User: The target is nucleoid-associated protein CL756_02945 from Chloroflexota.

Target sequence: MMNKNMLKQAQQLQQKLMEEQQKLESETVTGSSGGGAITITINGKYQVTEIKIDPETIDPENADMLEDLITTGFNEAIEKIQQLSASRLNSLTGGLKLPGIS

Starting minibinder: SSYYILHLNLGTMTKEEIRKEVEEFKEEIKEEYIEAGADEDDLKLVDEYFEKNLKIALEAKENGSGKVYFVVGVPN

The two are predicted to dock like this:
């Protein structure tokens, strides 16, 4: 027989995960490229909150370089926020059996 | 007990996609409950739980949340 407390406990875990996800969405990480010439800061909603470009990297005759540096910095920021999110989830759900959707 | 978690990426999903994903998840969970010996009253509680939490997920989308977790426990 199913225990009604099990669904209540699941709801409580869900609420805690939602609260921590909301905190993560306001946290930021920074990706960089070109030895710091380009930095890109994003939050847990994947919104860019700041881009800083060293003016010496701006060369109108070589836009491809700047585009590559922005791409690299953005991808690093994305990787960092994904790692932070996975680490936060693992910390909250460590010790639970989480087989996923079967 | 086992806990199952569905991740809903609200920023990229429409309400109809959310309803569909939740319905599919519910049907899979009900199969697990039946295998564990759940009776009709147990499955009714699962239906009610899913309806309540679907409403919560849809409200979270309207309020601008980017992700929500849908958690359910299944007896061993």
């Amino acid at each position: 027989m199913m225990n009604k407390n099990m669904l209540k406990q699941a709801q409580q875990l869900q609420q805690k995960l939602m609260e921590e996800q909301q905190k993560l969405e306001s946290e930021t990480v920074t990706g960089s490229s070109g030895g710091g010439a380009i930095t890109i800061t994003i939050n847990g909603k994947y919104q860019v909150t700041e881009i800083k470009i060293d003016p010496e990297t701006i060369d109108p005759e070589n836009a491809d370089m700047l585009e590559d540096l922005i791409t690299t910095g953005f991808n690093e920021a994305i990787e960092k926020i994904q790692q932070l999110s996975a680490s936060r989830l693992n910390s909250l759900t460590g010790g639970l059996k989480l087989p996923g959707i079967s | 007990s086992s806990y199952y978690i569905l991740h809903l990426n609200l920023g990229t999903m429409t309400k109809e996609e959310i309803r569909k994903e939740v319905e599919e998840f519910k049907e899979e969970i009900k199969e697990e409950y039946i295998e564990a010996g759940a009776d009709e009253d147990d499955l009714k509680l699962v239906d009610e739980y899913f309806e309540k939490n679907l409403k919560i997920a849809l409200e979270a989308k309207e309020n601008g949340s980017g992700k929500v977790y849908f958690v359910v426990g299944v007896p061993n």

Model: All structures and binding outcomes here are predictions, with no experiment behind them.

User: Binder Val71 packs against target Ala10, Leu13 and Gln14, and its backbone hydrogen-bonds to Gln14. Does Val71 to Ser retain, exceed or fall short of the starting design's predicted binding?

Model: It falls short in the prediction, with no reliable bound pose. Small, polar serine probably cannot cover this largely nonpolar patch.

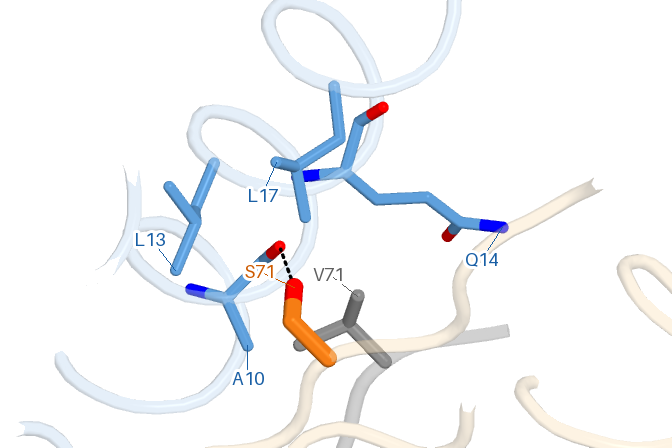
Val71 to Ser, with the old side chain gray, the new one orange, and target Ala10, Leu13, Gln14 and Leu17 blue. The close-ups each come from a single predicted structure, whose polar contacts are dashed; the text goes by what most predictions agree on, which may be fewer bonds.

User: Should Val71 to Pro, at the same patch, be expected to bind worse than the running best?

Model: Yes, predicted binding is worse. No clear pose emerges, perhaps because proline lacks a backbone NH and distorts the binder's second strand.

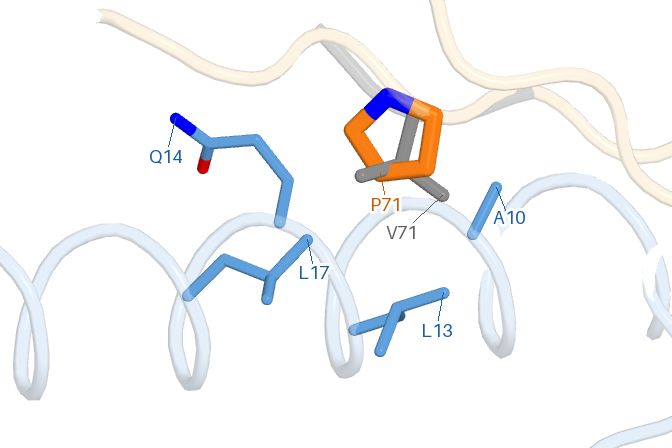
Val71 to Pro beside target Ala10, Leu13, Gln14 and Leu17.

User: Consider Ser2 to Asn, Lys67 to Gln and Val71 to Ala. Besides valine's contacts, Ser2 grazes target Lys97, while Lys67 lies against target Gln21 and bonds through its backbone to Glu25. Does this hurt predicted binding?

Model: Yes, modelled binding suffers, and the pose is uncertain. Losing valine's bulk would fit the earlier variants, though the other substitutions may contribute.

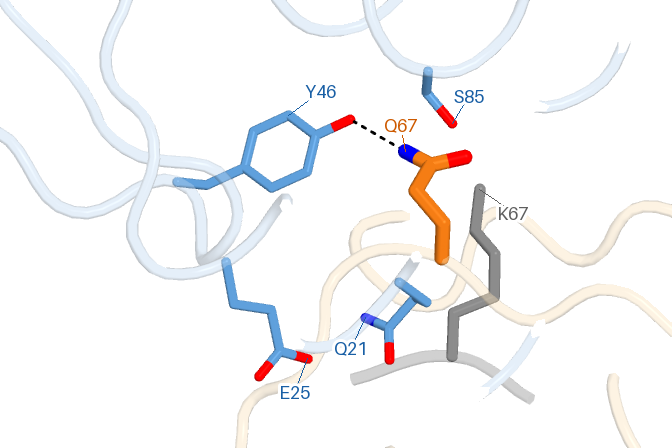
Lys67 to Gln with target Gln21, Glu25, Tyr46 and Ser85.

User: Binder loop residue Ser65 only brushes target Gln22 and Glu25. Does Ser65 to Leu cost any predicted binding?

Model: No, it brings a large predicted gain and becomes the running best. Leucine settles against target Gln21, Gln22 and Glu25, probably covering the carbon stems of these polar side chains, although binder Val68 loses contact with target Met18.

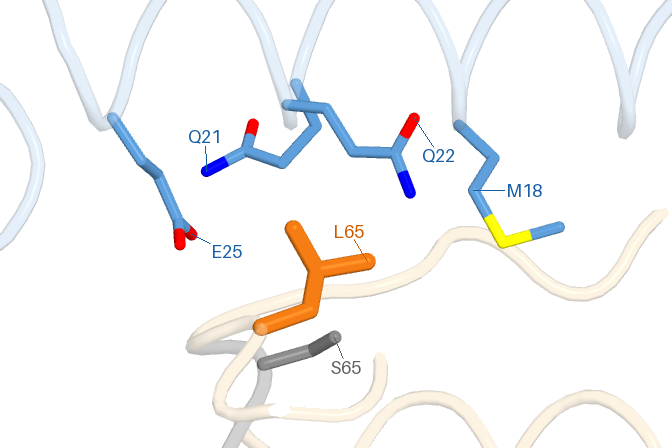
Ser65 to Leu with target Met18, Gln21, Gln22 and Glu25.

User: Asn53, on the binder's second helix, hydrogen-bonds to target Gln11 and Gln14. Is Asn53 to Glu predicted to bind more strongly or weakly than the running best?

Model: Far more weakly, by prediction, and without a dependable pose. Glutamate is longer, charged and cannot donate side-chain hydrogen bonds, so it likely fits these glutamines poorly.

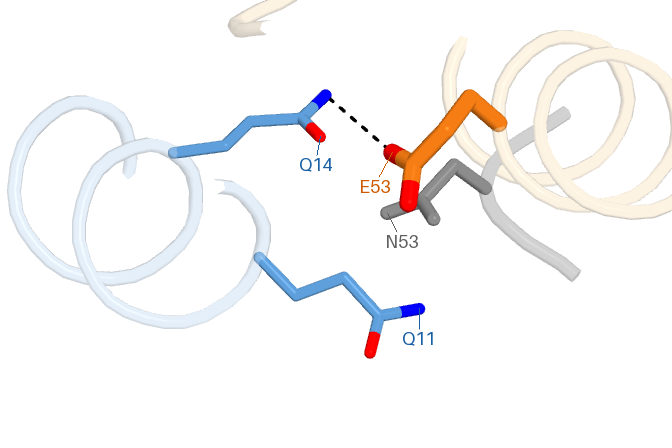
Asn53 to Glu beside target Gln11 and Gln14.

User: Ser2 now skims target Pro99, and Asn53 has its two hydrogen bonds. Would a variant with Ser2 to Leu and Asn53 to Gln be expected to outcompete the running best?

Model: No, it is predicted to lose. Leu2 rests on target Pro99, but Gln53 scarcely meets the two glutamines, and binder Tyr49 loses its bond to target Gln11's backbone. Extra length at position 53 may misplace the amide.

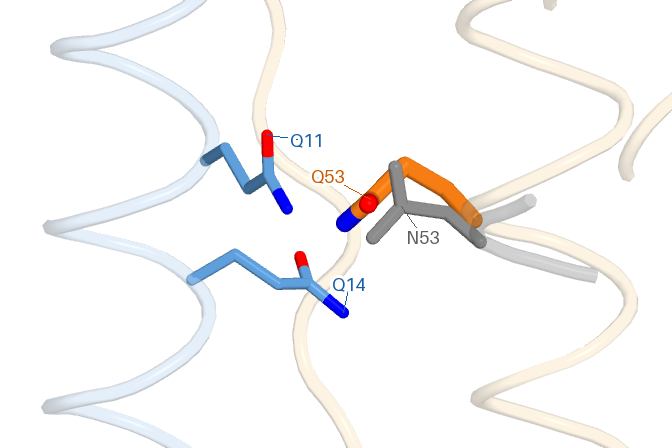
Asn53 to Gln beside target Gln11 and Gln14.

User: Take Tyr3 to Asn, Tyr33 to Ser and Leu65 to Gln. Tyr3 bonds to target Gln9 and touches Ala10, Tyr33 bonds and packs with target Asn3, and Leu65 covers target Gln21, Gln22 and Glu25. Is predicted binding retained, exceeded or reduced?

Model: Computed binding falls far short, with no settled pose. Removing two rings and a leucine probably strips packing from several places at once.

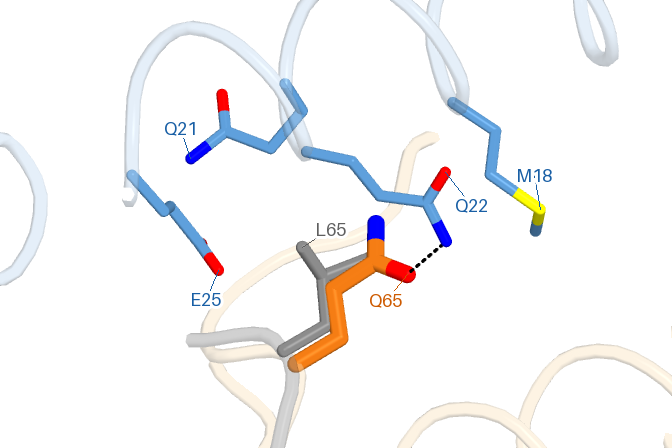
Leu65 to Gln with target Met18, Gln21, Gln22 and Glu25.

User: Ile5, on the binder's first strand, touches target Ile101, and Asp42's backbone bonds to target Asn3. Should we expect worse binding from Ile5 to Phe with Asp42 to Ser?

Model: No, it is predicted to bind better, and both carry forward. Phe5 reaches target Leu13, Thr93, Leu98 and Pro99, while Ser42 bonds to Asn3. Among other shifts, binder Val68 regains target Met18, and binder Tyr69 trades target Leu17 and Leu89 for Leu98. The larger ring may fill a nonpolar hollow, but neither substitution is tested alone.

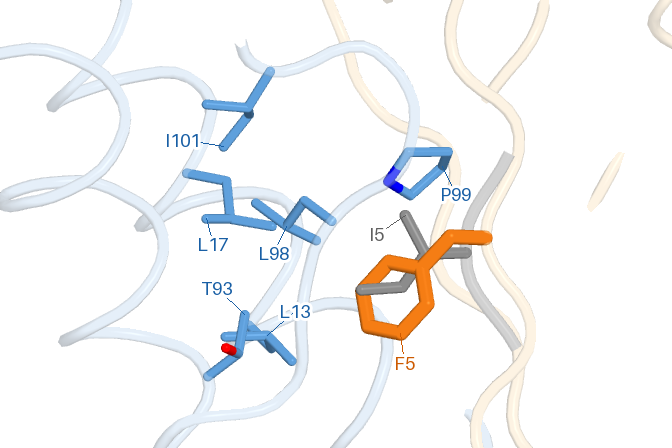
Ile5 to Phe with target Leu13, Leu17, Thr93, Leu98, Pro99 and Ile101.

User: His7 touches target Pro99 and Gly100, Asn53 bonds to target Gln11 and Gln14, and Val68 meets target Met18. Before I order His7 to Thr, Asn53 to Ser and Val68 to Ile together, do they hurt predicted binding?

Model: No, they help in the prediction, making this the running best. Thr7 packs against target Pro99 and bonds to its backbone, Ser53 bonds to Gln14 alone, and Ile68 keeps Met18. Binder Tyr69 leaves target Pro99 and recovers Leu17 and Leu89, while binder Phe5 loses target Leu13. The gain may come from this combined repacking.

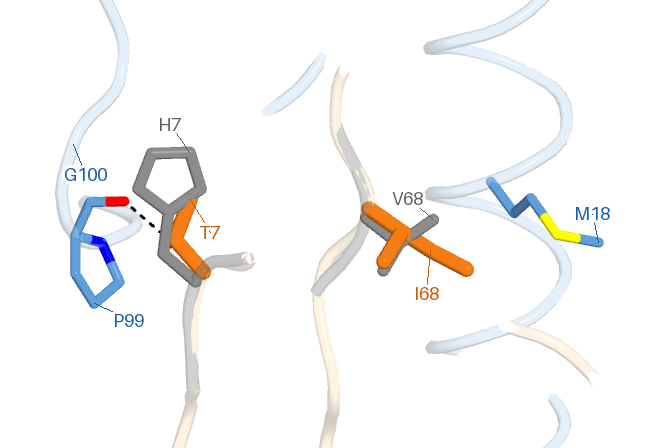
His7 to Thr and Val68 to Ile with target Met18, Pro99 and Gly100.

User: On the binder's second helix, Ser42 bonds to target Asn3 and Ile56 rests on target Met18. Does Ser42 to Asp with Ile56 to Thr cost any predicted binding?

Model: Yes, modelled binding drops. Asp42 only grazes target Met1 and Asn3, and binder Thr7 stops packing against target Pro99. Thr56 still meets Met18, but its polarity may suit methionine less, and the lost hydrogen bond could also matter.

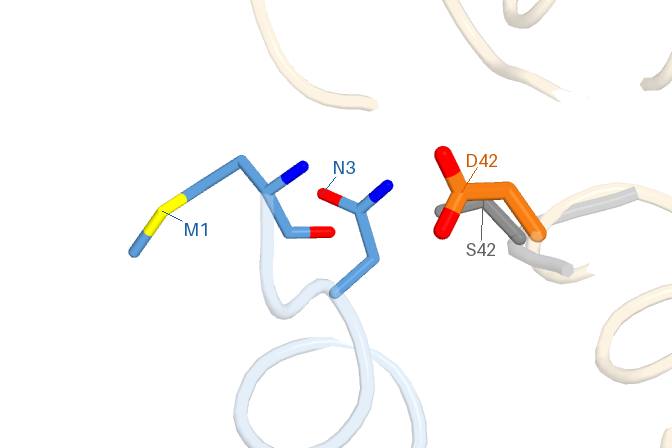
Ser42 to Asp beside target Met1 and Asn3.

User: Binder Phe70 has only a glancing contact with target Gln14. Is Phe70 to Asn a stronger or weaker predicted binder?

Model: Much weaker, as modelled. Asn70 still grazes Gln14, but binder Thr7 loses target Pro99 and binder Ser53 loses its bond to Gln14. The ring may support the binder's own fold, holding other residues in position.

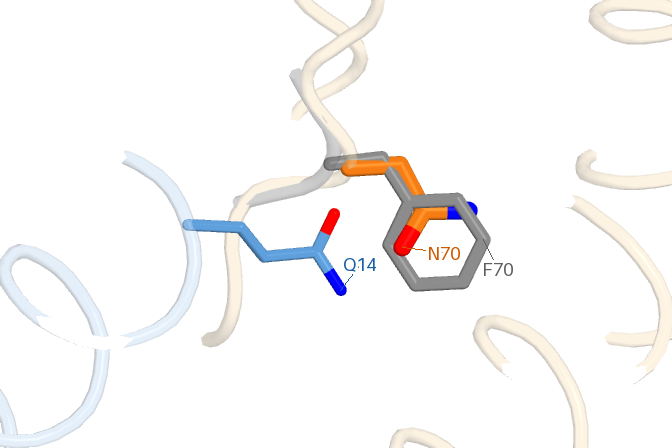
Phe70 to Asn beside target Gln14.

User: Tyr3 lies against target Ala10 and Leu13, and Tyr33 against target Asn3. Would Tyr3 to Lys with Tyr33 to Leu be expected to outcompete the running best?

Model: No, it is expected to lose. Lys3 finds no lasting partner, and Leu33 moves to target Met2. Binder Ser42's bond also shifts to Met2, and binder Pro75 loses target Met6. Flexible, charged lysine is probably a poor replacement for a ring on a nonpolar surface.

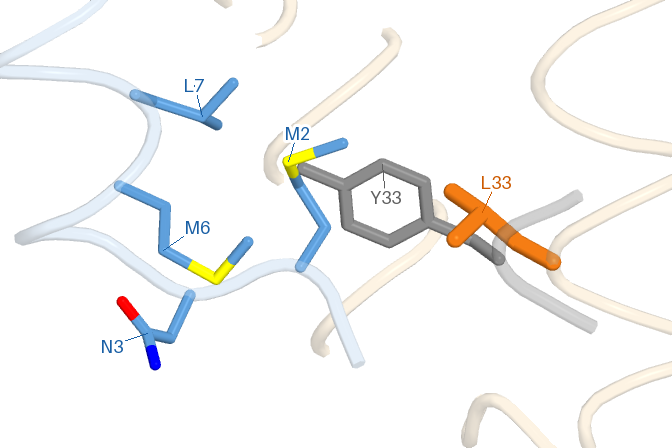
Tyr33 to Leu with target Met2, Asn3, Met6 and Leu7.

User: Tyr49 covers target Leu7, Ala10 and Gln11, bonding to Gln11's backbone. Tyr69 contacts target Leu17, Leu89, Leu98 and Ile101, and Val74 brushes target Met6. Does combining Tyr49 to Thr, Tyr69 to Met and Val74 to Trp match, exceed or fall short of the running best's predicted binding?

Model: It is predicted to fall far short and has no trustworthy pose. Losing two broadly packed rings is a plausible cause, though bulky tryptophan might also interfere.

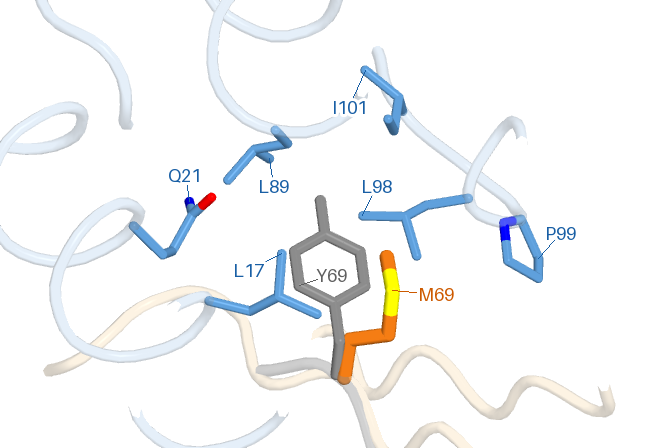
Tyr69 to Met, overlaid on the earlier design's pose, with target Leu17, Leu89, Leu98 and Ile101.

User: Should Tyr49 to Ile alone, at that Leu7, Ala10 and Gln11 patch on the target, be expected to bind worse?

Model: Yes, predicted binding is far worse, and placement is uncertain. Hydrophobicity alone seems insufficient: like threonine, isoleucine lacks tyrosine's flat ring and long reach to the target backbone.

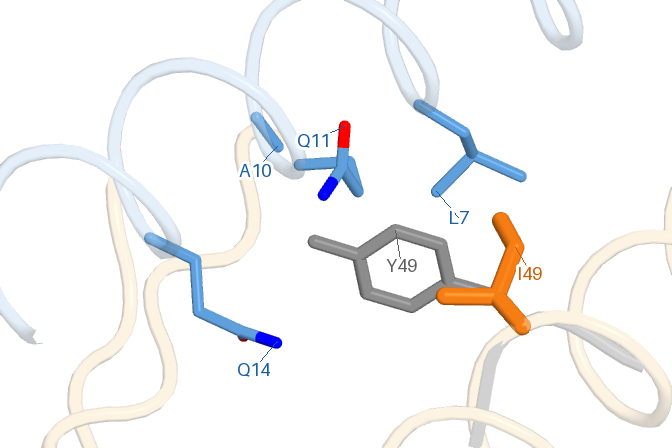
Tyr49 to Ile, overlaid on the earlier design's pose, with target Leu7, Ala10, Gln11 and Gln14.

User: Val71 still sits against target Ala10, Leu13 and Gln14. Does Val71 to Thr hurt predicted binding?

Model: Yes, computed binding suffers badly, with no convincing pose. Threonine nearly matches valine's shape but swaps a methyl for a hydroxyl, suggesting that this site needs nonpolar bulk.

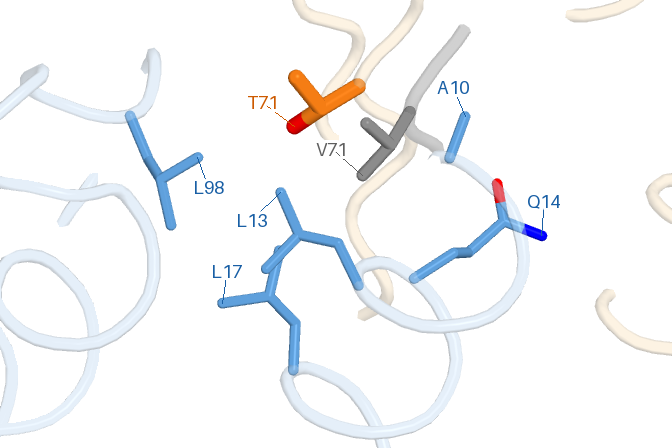
Val71 to Thr, overlaid on the earlier design's pose, with target Ala10, Leu13, Gln14, Leu17 and Leu98.

User: Phe5 contacts target Thr93, Leu96, Leu98 and Pro99, and Tyr69 contacts target Leu17, Leu89, Leu98 and Ile101. Does Phe5 to Ile with Tyr69 to Phe carry a predicted cost?

Model: Yes, predicted binding declines. Ile5 merely brushes Thr93, Phe69 keeps only Leu17, and binder Thr7 loses target Pro99. The ring at 5, the hydroxyl at 69, or both may help hold the target's C-terminal loop.

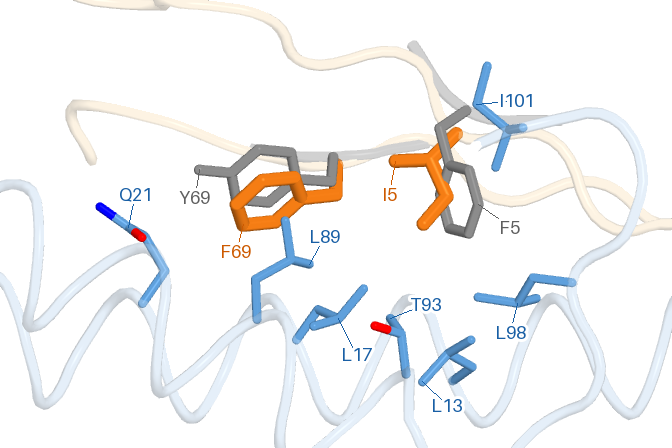
Tyr69 to Phe and Phe5 to Ile with target Leu17, Leu89, Thr93, Leu98 and Ile101.

User: Leu65 covers target Gln21, Gln22 and Glu25, while Phe70 skims target Gln14. Is Leu65 to Arg with Phe70 to His a stronger or weaker predicted binder?

Model: Far weaker in the prediction, with no well-defined pose. Both substitutions add polarity, which may undo loop packing at 65 and support for the fold at 70.

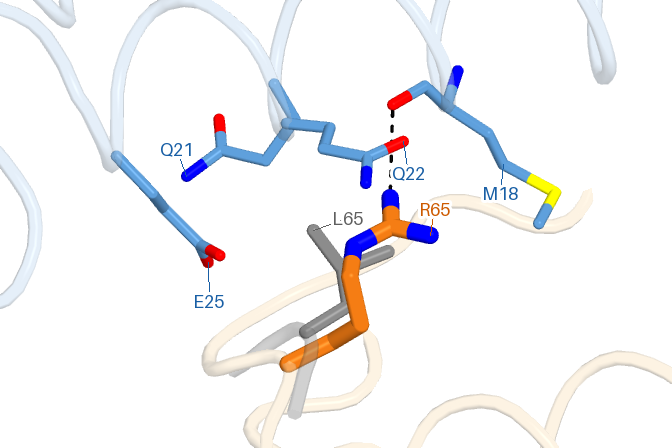
Leu65 to Arg with target Met18, Gln21, Gln22 and Glu25.

User: In the binder's loops, Gly64's backbone bonds to target Lys45, and Pro75 rests on target Met6. Would Gly64 to Lys with Pro75 to Met be expected to outcompete the running best?

Model: No, it is predicted to lose heavily. Lys64 keeps the bond, but Met75 only grazes target Met1. Binder Tyr3 loses target Ala10, binder Thr7 stops packing against target Pro99, and contacts around the target's N-terminus rearrange. Altered loop geometry or repulsion from Lys45 could contribute, but the contacts do not clearly explain so large a drop.

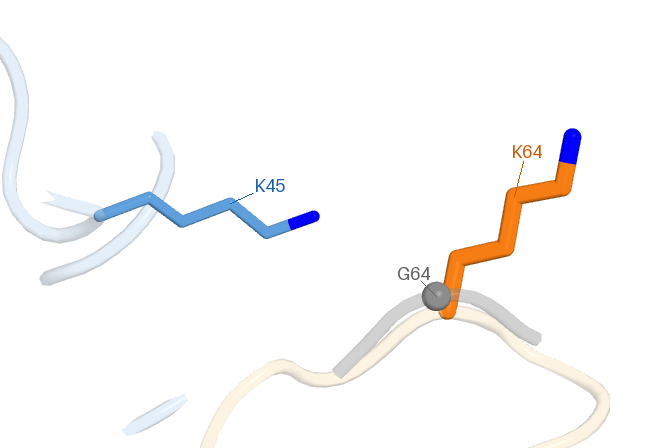
Gly64 to Lys beside target Lys45.

User: Which design comes out best, and what does this target want?

Model: The best carries Ile5 to Phe, His7 to Thr, Asp42 to Ser, Asn53 to Ser, Ser65 to Leu and Val68 to Ile. It is predicted to bind far better than the start, with a confidently modelled interface.

Final sequence: SSYYFLTLNLGTMTKEEIRKEVEEFKEEIKEEYIEAGADEDSLKLVDEYFEKSLKIALEAKENGLGKIYFVVGVPN

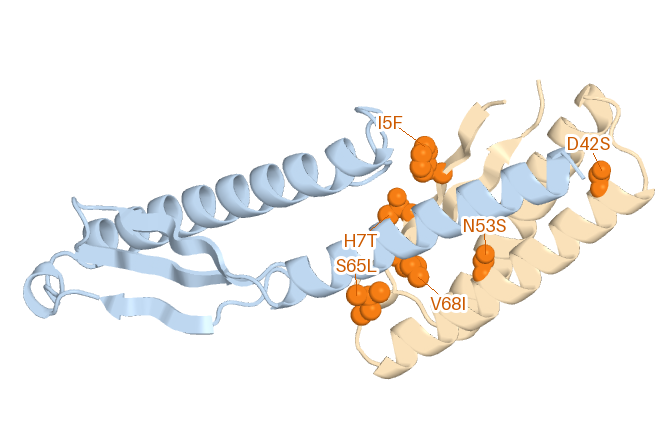
The final complex, with the target pale blue, the binder pale orange and side chains that differ from the start as orange spheres.

Along the target's N-terminal helix, the predictions favor nonpolar valine at binder position 71, tyrosine's ring and hydrogen bond at 49, and leucine at 65. They also favor keeping binder Phe70 despite its minimal target contact. Single substitutions support each of these.

With less certainty, because the substitutions mostly come in groups, they favor binder Phe5, Thr7 and Tyr69 against the target's C-terminal region, a ring at 3, isoleucines at 56 and 68 against target Met18, and short, neutral hydrogen-bonding side chains at 42 and 53.

They disfavor polar residues or proline at 71, beta-branched replacements at 49, longer side chains at 53, polar residues at 65 or 70, and replacing binder Gly64 and Pro75 together with long side chains.